Student: How does a nanobody grip a surface where a hydrophobic helix face lies beside a mixture of acidic and basic side chains? The target is 6-phosphofructokinase 2 from Bartonella.

Target sequence: MEKVLTVTFNPTVDAASEAEVVRPTHKIRTFDESFHPGGGGINVARVVHRLGGDVKALYASGGIMGNVLNHLLEDRGIQCIKIAISGNTRVNNVIHERASGMEYRFIAEGPIMKETEWKAVIDATKNSNGTGLL

Starting nanobody: EVQLVESGGGLVQAGGSLRLSCAASGSISSILVMGWYRQAPGKQRVVVASINDDGVEMYSNSVKGRFTISRDNAKNTVYLQMNSLKPEDTAVYYCWLEDSLYEQYWGQGTQVTVSS

Computed backbone of the complex, before any changes:
Amino acid sequence: MEKVLTVTFNPTVDAASEAEVVRPTHKIRTFDESFHPGGGGINVARVVHRLGGDVKALYASGGIMGNVLNHLLEDRGIQCIKIAISGNTRVNNVIHERASGMEYRFIAEGPIMKETEWKAVIDATKNSNGTGLL
Amino acid sequence: EVQLVESGGGLVQAGGSLRLSCAASGSISSILVMGWYRQAPGKQRVVVASINDDGVEMYSNSVKGRFTISRDNAKNTVYLQMNSLKPEDTAVYYCWLEDSLYEQYWGQGTQVTVSS
């Protein structure tokens, strides 16, 4: 079995919900809210894990939303290597409009990482050595 | 309902090349990531390559440098260019994707056979 390590520098908590109609300047009621761990490498880790593969997700996160992200991955049984950063992990929002079948995606830029934090991610990647890296 | 249509598999001798394609059709939300996995007889499934909506590519170590993934946004199609094929690349290759609703879809697979 091939071991996979995924690396995500700027992960996200993705909040997804639905609305019947999205109208500017109005209060928009949403339903069927769900939360997902996201980011390029984390997306791959979820798929590898579901396929029964041996995967670890390495990511940089911080703050209260960083703790939420870790919980979301742990609930899915995904092995994690968390690199703490001083900034807060971003939240992205996706609203699916039922009436039109269209979506609205609100993508946050995320925290600025210090050089020491970037280096910590790189060092952790070198020490972990998976067979597939992002 | 999403349909994934794979093509491009076949029999090829070692050192040869194949190009797989996978087109996604139907009522589909935005695609977060597309990719390929493979399964050889009696083996577990392994991810081969993926590409996300920003164009970031991932490869397993066994194919890095030999395989190239790409996508055509206009056609909702992902490609896998397989060069320098080896007998150990013999497997059924499956396309997969995850949409913005976090639903995952798989194709029916296409056989790739590499003779020595």
């Amino acid at each position: 079995m091939e071991k996979v390590l995924t690396v995500t520098f700027n992960p996200t908590v993705d909040a997804a919900s639905e609305a019947e109609v999205v109208r500017p300047t109005h209060k928009i009621r949403t339903f069927d809210e769900s939360f997902h761990p996201g980011g390029g490498g984390i997306n791959v880790a979820r798929v590898v894990h579901r396929l029964g593969g041996d995967v670890k997700a390495l990511y940089a996160s911080g703050g209260i939303m960083g703790n939420v992200l870790n919980h979301l991955l742990e609930d899915r049984g995904i092995q994690c290597i968390k690199i703490a950063i001083s900034g807060n992990t971003r939240v992205n929002n996706v609203i699916h409009e039922r009436a039109s079948g269209m979506e609205y995606r609100f993508i946050a830029e995320g925290p600025i990482m210090k050089e020491t934090e970037w280096k910590a991610v790189i060092d952790a990647t070198k020490n972990s050595n998976g067979t597939g890296l992002l | 309902e999403v349909q994934l249509v794979e093509s491009g598999g076949g029999l090829v001798q070692a050192g040869g090349s194949l190009r797989l394609s996978c087109a996604a059709s139907g009522s589909i939300s935005s695609i977060l990531v597309m990719g390929w996995y493979r399964q050889a007889p009696g083996k577990q499934r392994v991810v081969v390559a993926s590409i996300n909506d920003d164009g970031v590519e991932m490869y397993s170590n066994s194919v890095k440098g030999r395989f190239t993934i790409s996508r055509d946004n206009a056609k909702n199609t992902v490609y896998l260019q397989m060069n320098s094929l080896k007998p150990e690349d013999t497997a059924v290759y499956y396309c997969w994707l995850e949409d913005s609703l976090y639903e995952q879809y798989w194709g029916q697979g296409t056989q790739v056979t590499v003779s020595s």

Tutor: It has to cover nonpolar groups while finding partners for the charges it buries. Numbering is sequential along each chain, without an antibody scheme. All structures and changes in binding here come from prediction, not measurement. Each variant is compared with the best design so far, the reference.

Student: What does N52S do, in the binder's CDR2?

Tutor: Predicted binding is improved. Asn and Ser both only graze target Gly40, so the contacts do not explain the gain. This variant becomes the reference.

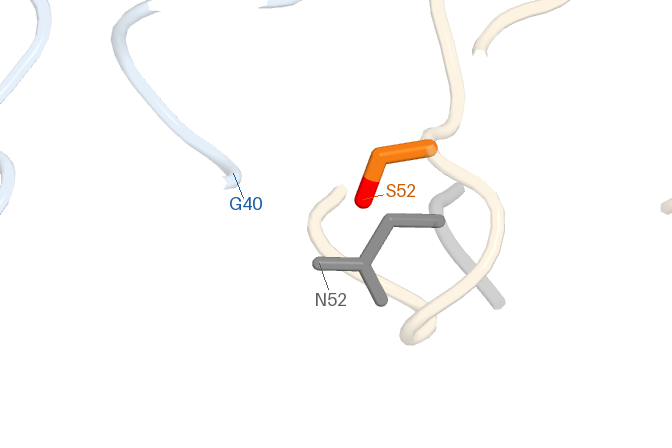
N52S beside target Gly40, with the old side chain gray, the new one orange and the target's residues blue. In every panel, a dashed line is a polar contact in that particular model; some don't hold up in repeat predictions, and the text doesn't count them.

Student: And V56I, further along that loop?

Tutor: It leaves predicted binding essentially unchanged. Val brushes target Leu134 and Ile brushes target Gly40, so the extra carbon seems to find little to bury. Val stays.

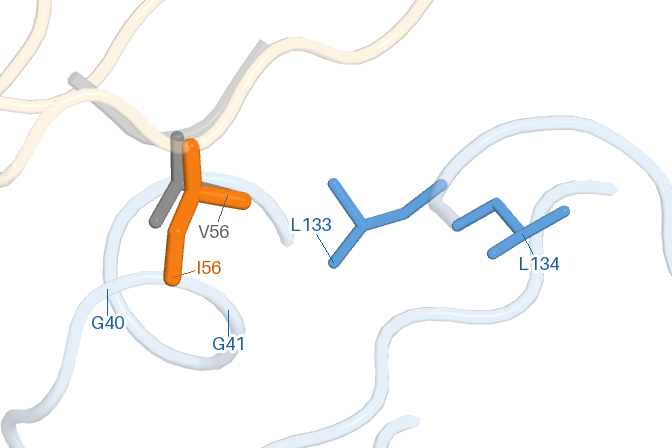
V56I with target Gly40, Gly41, Leu133 and Leu134.

Student: What about S29R and L32F in CDR1, with L101F in CDR3?

Tutor: Predicted affinity is lower. Yet Arg29 forms a salt bridge with target Glu18, Phe32 leans on target Arg105, and Phe101 extends the leucine's contact with target His96 to Ala16, Ser17 and Glu18. These added contacts do not explain the loss, and no single mutation can be blamed. All are dropped.

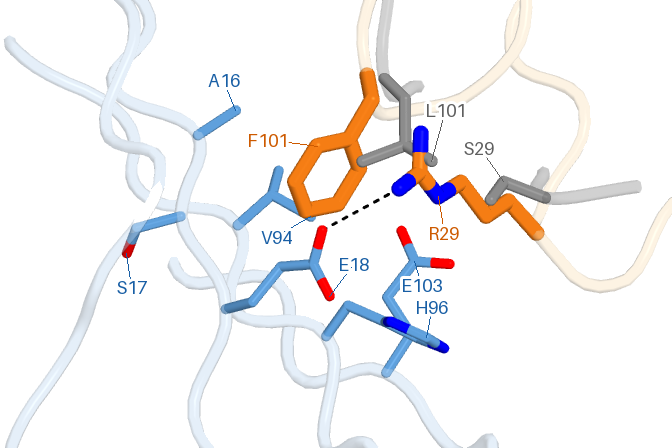
L101F and S29R with target Ala16, Ser17, Glu18 and His96.

Student: How do S30W in CDR1 and S100D and Y102R in CDR3 fare together?

Tutor: Overall, predicted binding is unchanged. Trp30 holds target Glu103 through its backbone and rests against target Arg105. Asp100 pairs with that arginine, but trades a hydrogen bond to Glu103 for a like-charge approach. Arg102 turns the tyrosine's hydrogen bond with target Asp14 into a salt bridge, while sitting near positive target Arg46. Gains and costs may cancel, and the reference stands.

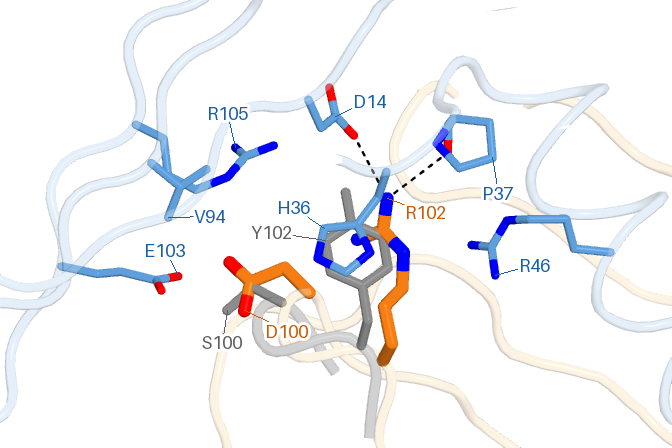
Y102R and S100D with target Asp14, Arg46, Glu103 and Arg105.

Student: Suppose we combine V33I, D53Y and E98Y, one in each CDR?

Tutor: Predicted binding is greatly reduced, and the nanobody cannot be placed reliably. In the reference, Val33 skims target Asn43, while Asp53 and Glu98 form salt bridges with target Arg105 and Arg46. Tyrosine cannot supply their charge, a plausible cause, though the mutations are not separated. None is kept.

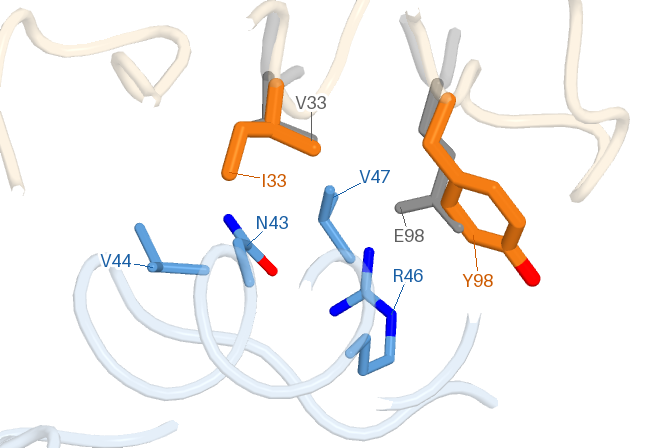
V33I and E98Y laid onto the reference pose, with target Asn43, Val44, Arg46 and Val47.

Student: What happens with Y102L alone?

Tutor: The variant has lower predicted affinity and is set aside. Leu still touches target His36, and its backbone hydrogen-bonds to target Arg50. However, the tyrosine's bond to target Asp14 and its packing against target Arg46 are gone, which probably accounts for the drop.

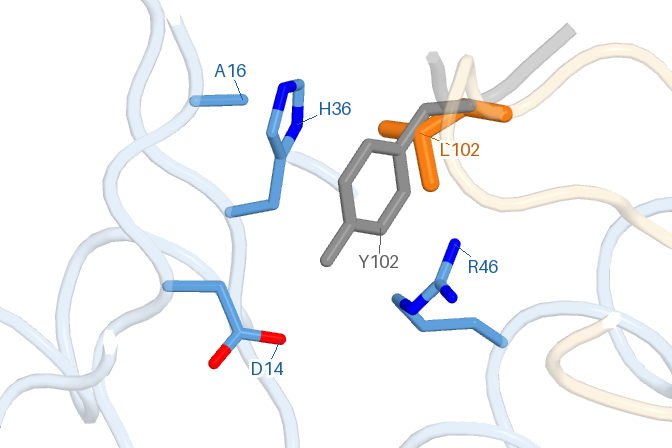
Y102L with target Asp14, Ala16, His36 and Arg46.

Student: And S50R in CDR2?

Tutor: Predicted binding is sharply reduced. The small serine hardly reaches target Val44, whereas the arginine presses against target Val47. Elsewhere, binder Tyr102 and Gln104 lose their hydrogen bonds to target Asp14 and Arg50. A long, charged side chain against this hydrophobic patch may shift the whole binder, so Ser remains.

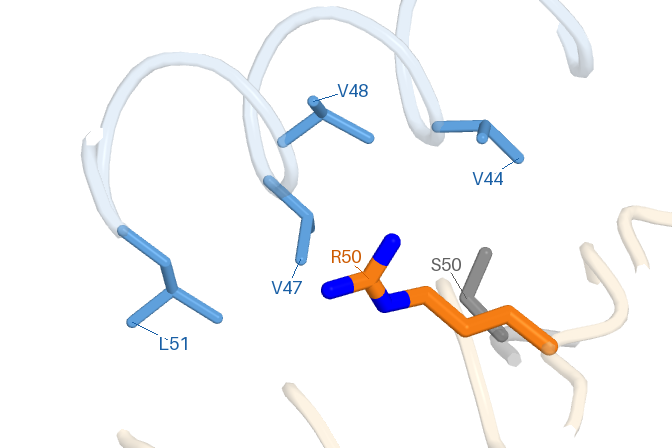
S50R with target Val44, Val47, Val48 and Leu51.

Student: What does removing a hydroxyl with Y59F do?

Tutor: It makes no real difference to predicted binding. This CDR2 tyrosine only grazes target Gly132, and Phe has no lasting contact, suggesting that the position is peripheral. Tyr is retained.

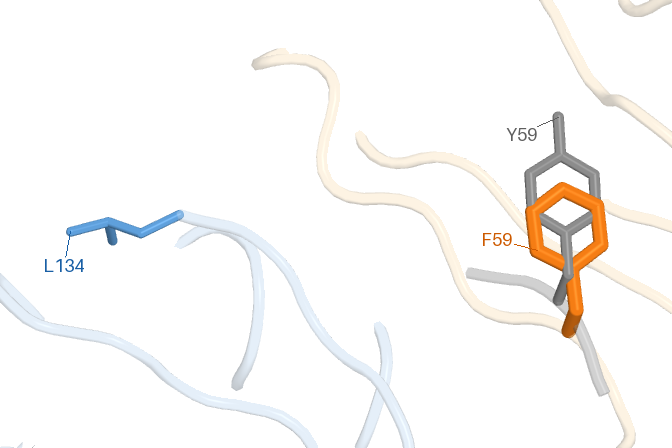
Y59F near target Leu134.

Student: How about W96Y, Y102S and Q104E, all in CDR3?

Tutor: Predicted affinity is about level, so the reference holds. Tyr96 covers target Val47 and Leu51 as Trp does. Ser102 gives up the tyrosine's contacts with target Asp14, His36 and Arg46, while Glu104 replaces a hydrogen bond to target Arg50 with a salt bridge. That charge pair might offset the loss at binder position 102.

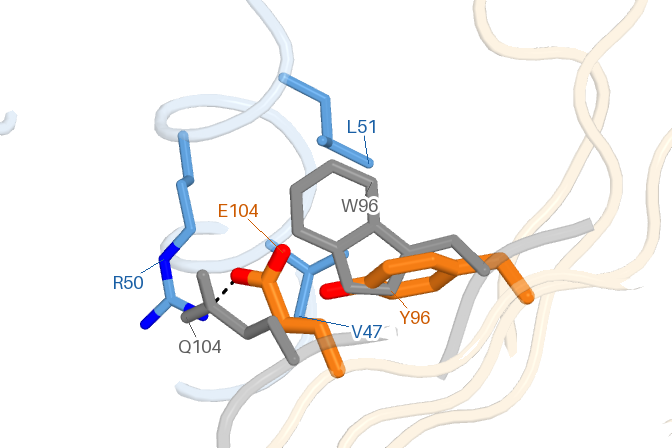
W96Y and Q104E with target Val47, Arg50 and Leu51.

Student: What of E57M in CDR2?

Tutor: Predicted binding is unchanged. Glu lies at the fringe of target Leu133 and Leu134, and Met merely brushes Leu133. A greasier side chain presumably gains little without being buried, and Glu stays.

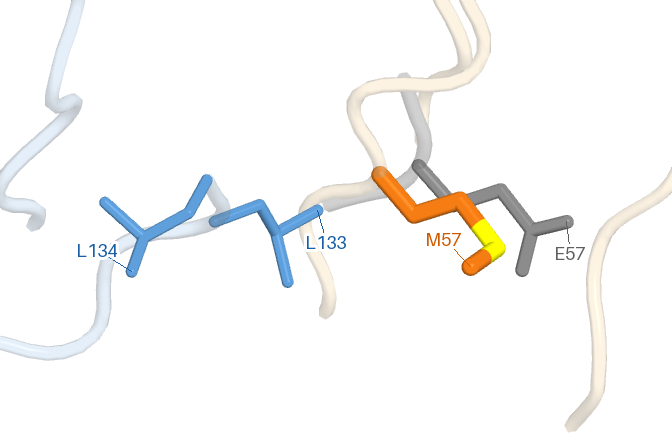
E57M with target Leu133 and Leu134.

Student: And D54I, in the same loop?

Tutor: This mutation reduces predicted binding and is discarded. Asp only skims target Gly40, and Ile makes no steady contact, so the interface offers little explanation. Asp may instead support the loop's shape or suit its exposure to water.

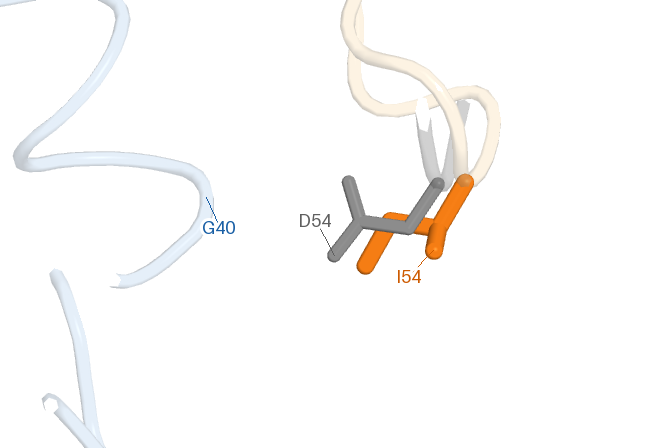
D54I near target Gly40.

Student: What does Y102N do?

Tutor: Predicted affinity is lower, so Tyr remains. Asn keeps contact with target His36 but loses target Asp14 and Arg46, much as Leu does. Polarity without reach appears insufficient.

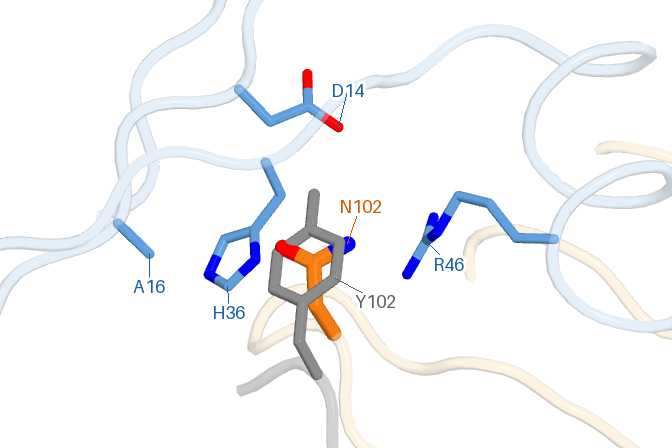
Y102N with target Asp14, Ala16, His36 and Arg46.

Student: What if E98D shortens the CDR3 acid?

Tutor: No clear change in predicted binding follows. Asp preserves the salt bridge with target Arg46 and also touches target Val47. Charge seems to matter more than length here, and the reference keeps Glu.

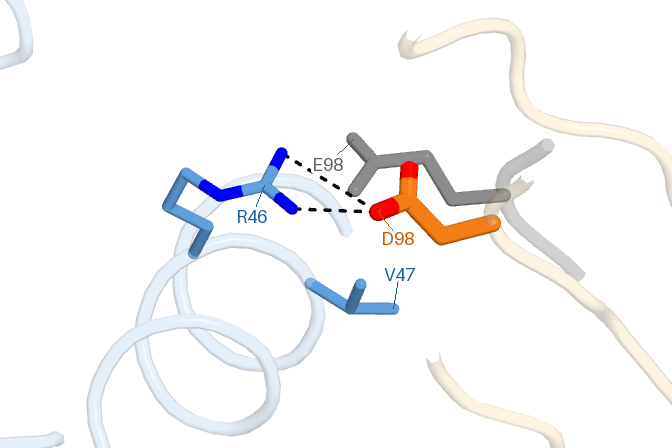
E98D with target Arg46 and Val47.

Student: How about S30T, D54N and Y102F together?

Tutor: Predicted affinity is much lower. Thr30 retains the hydrogen bond to target Glu103, and Asn54 grazes target Gly40 as Asp does. Phe102 lies against target Asp14, His36 and Arg46, but has no hydroxyl to offer the aspartate. That missing bond may contribute, as may losing binder Asp54, though neither is isolated. The set is dropped.

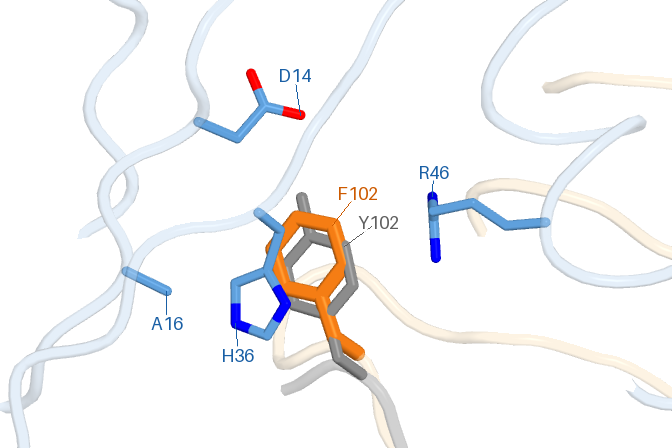
Y102F with target Asp14, Ala16, His36 and Arg46.

Student: What comes of M58R in CDR2?

Tutor: Predicted binding is improved, making this the new reference. Met sits against target Val4 and Val44, whereas Arg lies along target Gly40 and Leu134. The binder's framework Val47 also gains contact with Leu134, while its Asn61 lets go of target Glu2 and Thr131. No salt bridge appears, so the benefit may come from repacking around arginine's long carbon chain.

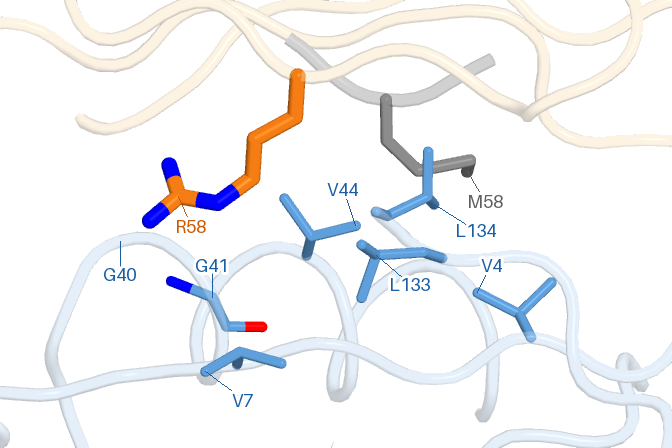
M58R with target Val4, Gly40, Val44 and Leu134.

Student: And L32I, S52D and Y102R, across the three CDRs?

Tutor: Together they give much higher predicted affinity, and all are carried forward. Ile32, like Leu, only brushes target Asn43 and Arg105. Asp52 grazes target Gly40, where Ser by now has no steady contact. Arg102 keeps the contact with target His36, forms a salt bridge with target Asp14, and hydrogen-bonds to target Asn43 and the Pro37 backbone, despite nearby target Arg46. That network is an attractive explanation, but Y102R also appears in an earlier variant with no net gain, so the credit belongs to the combination.

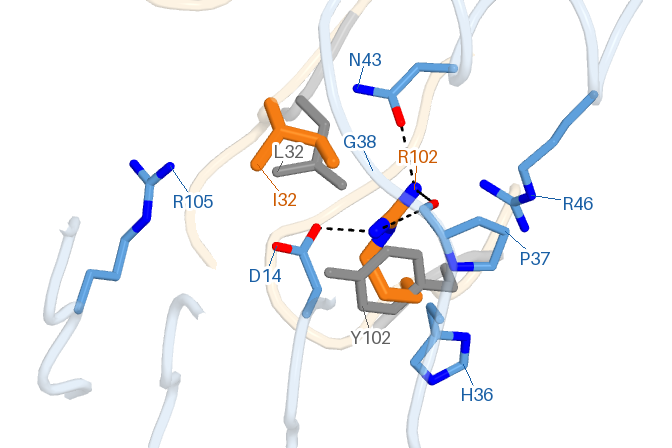
Y102R and L32I with target Asp14, His36, Pro37, Asn43, Arg46 and Arg105.

Student: What does S100D do on this reference?

Tutor: Predicted binding is strongly reduced, with no dependable pose, so Ser stays. The serine nestles against target Val94 and hydrogen-bonds to target Glu103, a carboxylate that Asp would probably repel. The earlier variant containing S100D tolerates that approach, with a salt bridge to target Arg105, so the cost appears to depend on the surrounding residues.

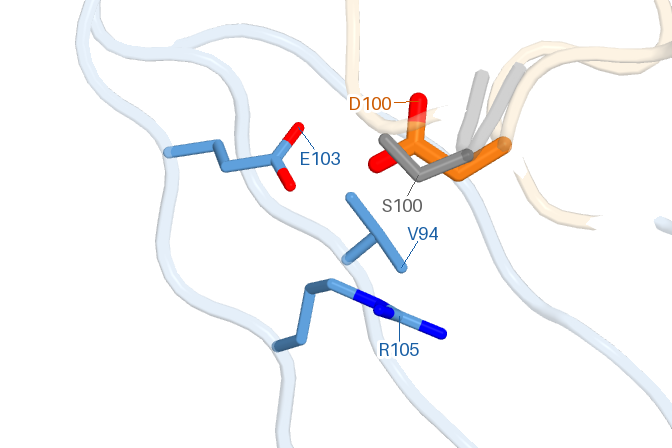
S100D laid onto the reference pose, with target Val94, Glu103 and Arg105.

Student: And E98L?

Tutor: Predicted affinity is far lower, and no trustworthy complex emerges. Leu cannot replace the glutamate's salt bridge with target Arg46, so Glu is kept. Since Asp is tolerated and the variant containing Tyr98 also loses its pose, this position seems to need a negative charge.

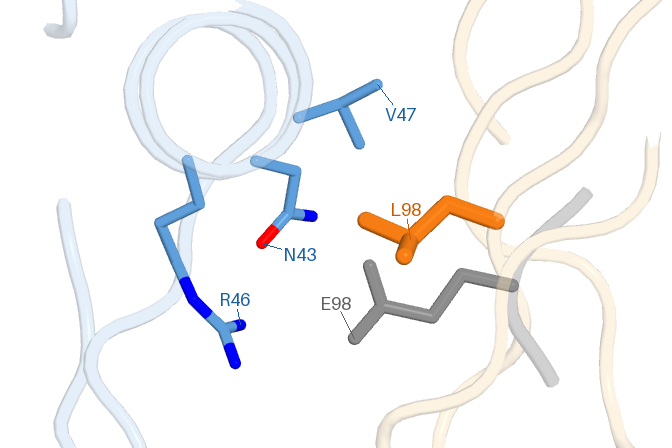
E98L laid onto the reference pose, with target Asn43, Arg46 and Val47.

Student: Which design comes out best overall?

Tutor: The one carrying L32I, N52D (by way of Ser), M58R and Y102R. Its predicted binding is greatly improved over the start, and its interface is modelled with confidence.

Final sequence: EVQLVESGGGLVQAGGSLRLSCAASGSISSIIVMGWYRQAPGKQRVVVASIDDDGVERYSNSVKGRFTISRDNAKNTVYLQMNSLKPEDTAVYYCWLEDSLREQYWGQGTQVTVSS

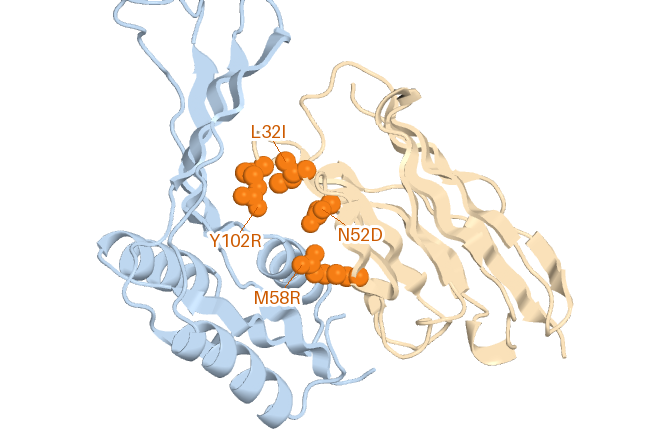
The whole final complex, with the target pale blue, the binder pale orange and the side chains that differ from the start as orange spheres.

Student: So what does this target want from a binder?

Tutor: The predictions favor well-placed polar partners around a hydrophobic patch. The clearest need is an acid at binder position 98, facing target Arg46. At binder position 102 they favor a long hydrogen-bond donor that reaches target Asp14, Tyr or, in the best design, Arg. That design also pairs Asp53 with target Arg105, Ser30 and Ser100 with target Glu103, and Gln104 with target Arg50.

For packing, the binder's Tyr37, Val47, Trp96 and Trp106 cover the target's Val47, Val48 and Leu51. Binder Leu101 meets target His96, and Arg is favored over Met at binder position 58, beside target Leu134.

On the binder, the predictions argue against removing the charge at 98, putting Arg at 50 or Ile at 54, and introducing Asp at 100 alone. Leu or Asn at 102 is also disfavored, while the substitutions tried at the peripheral positions 56, 57 and 59 offer no predicted gain.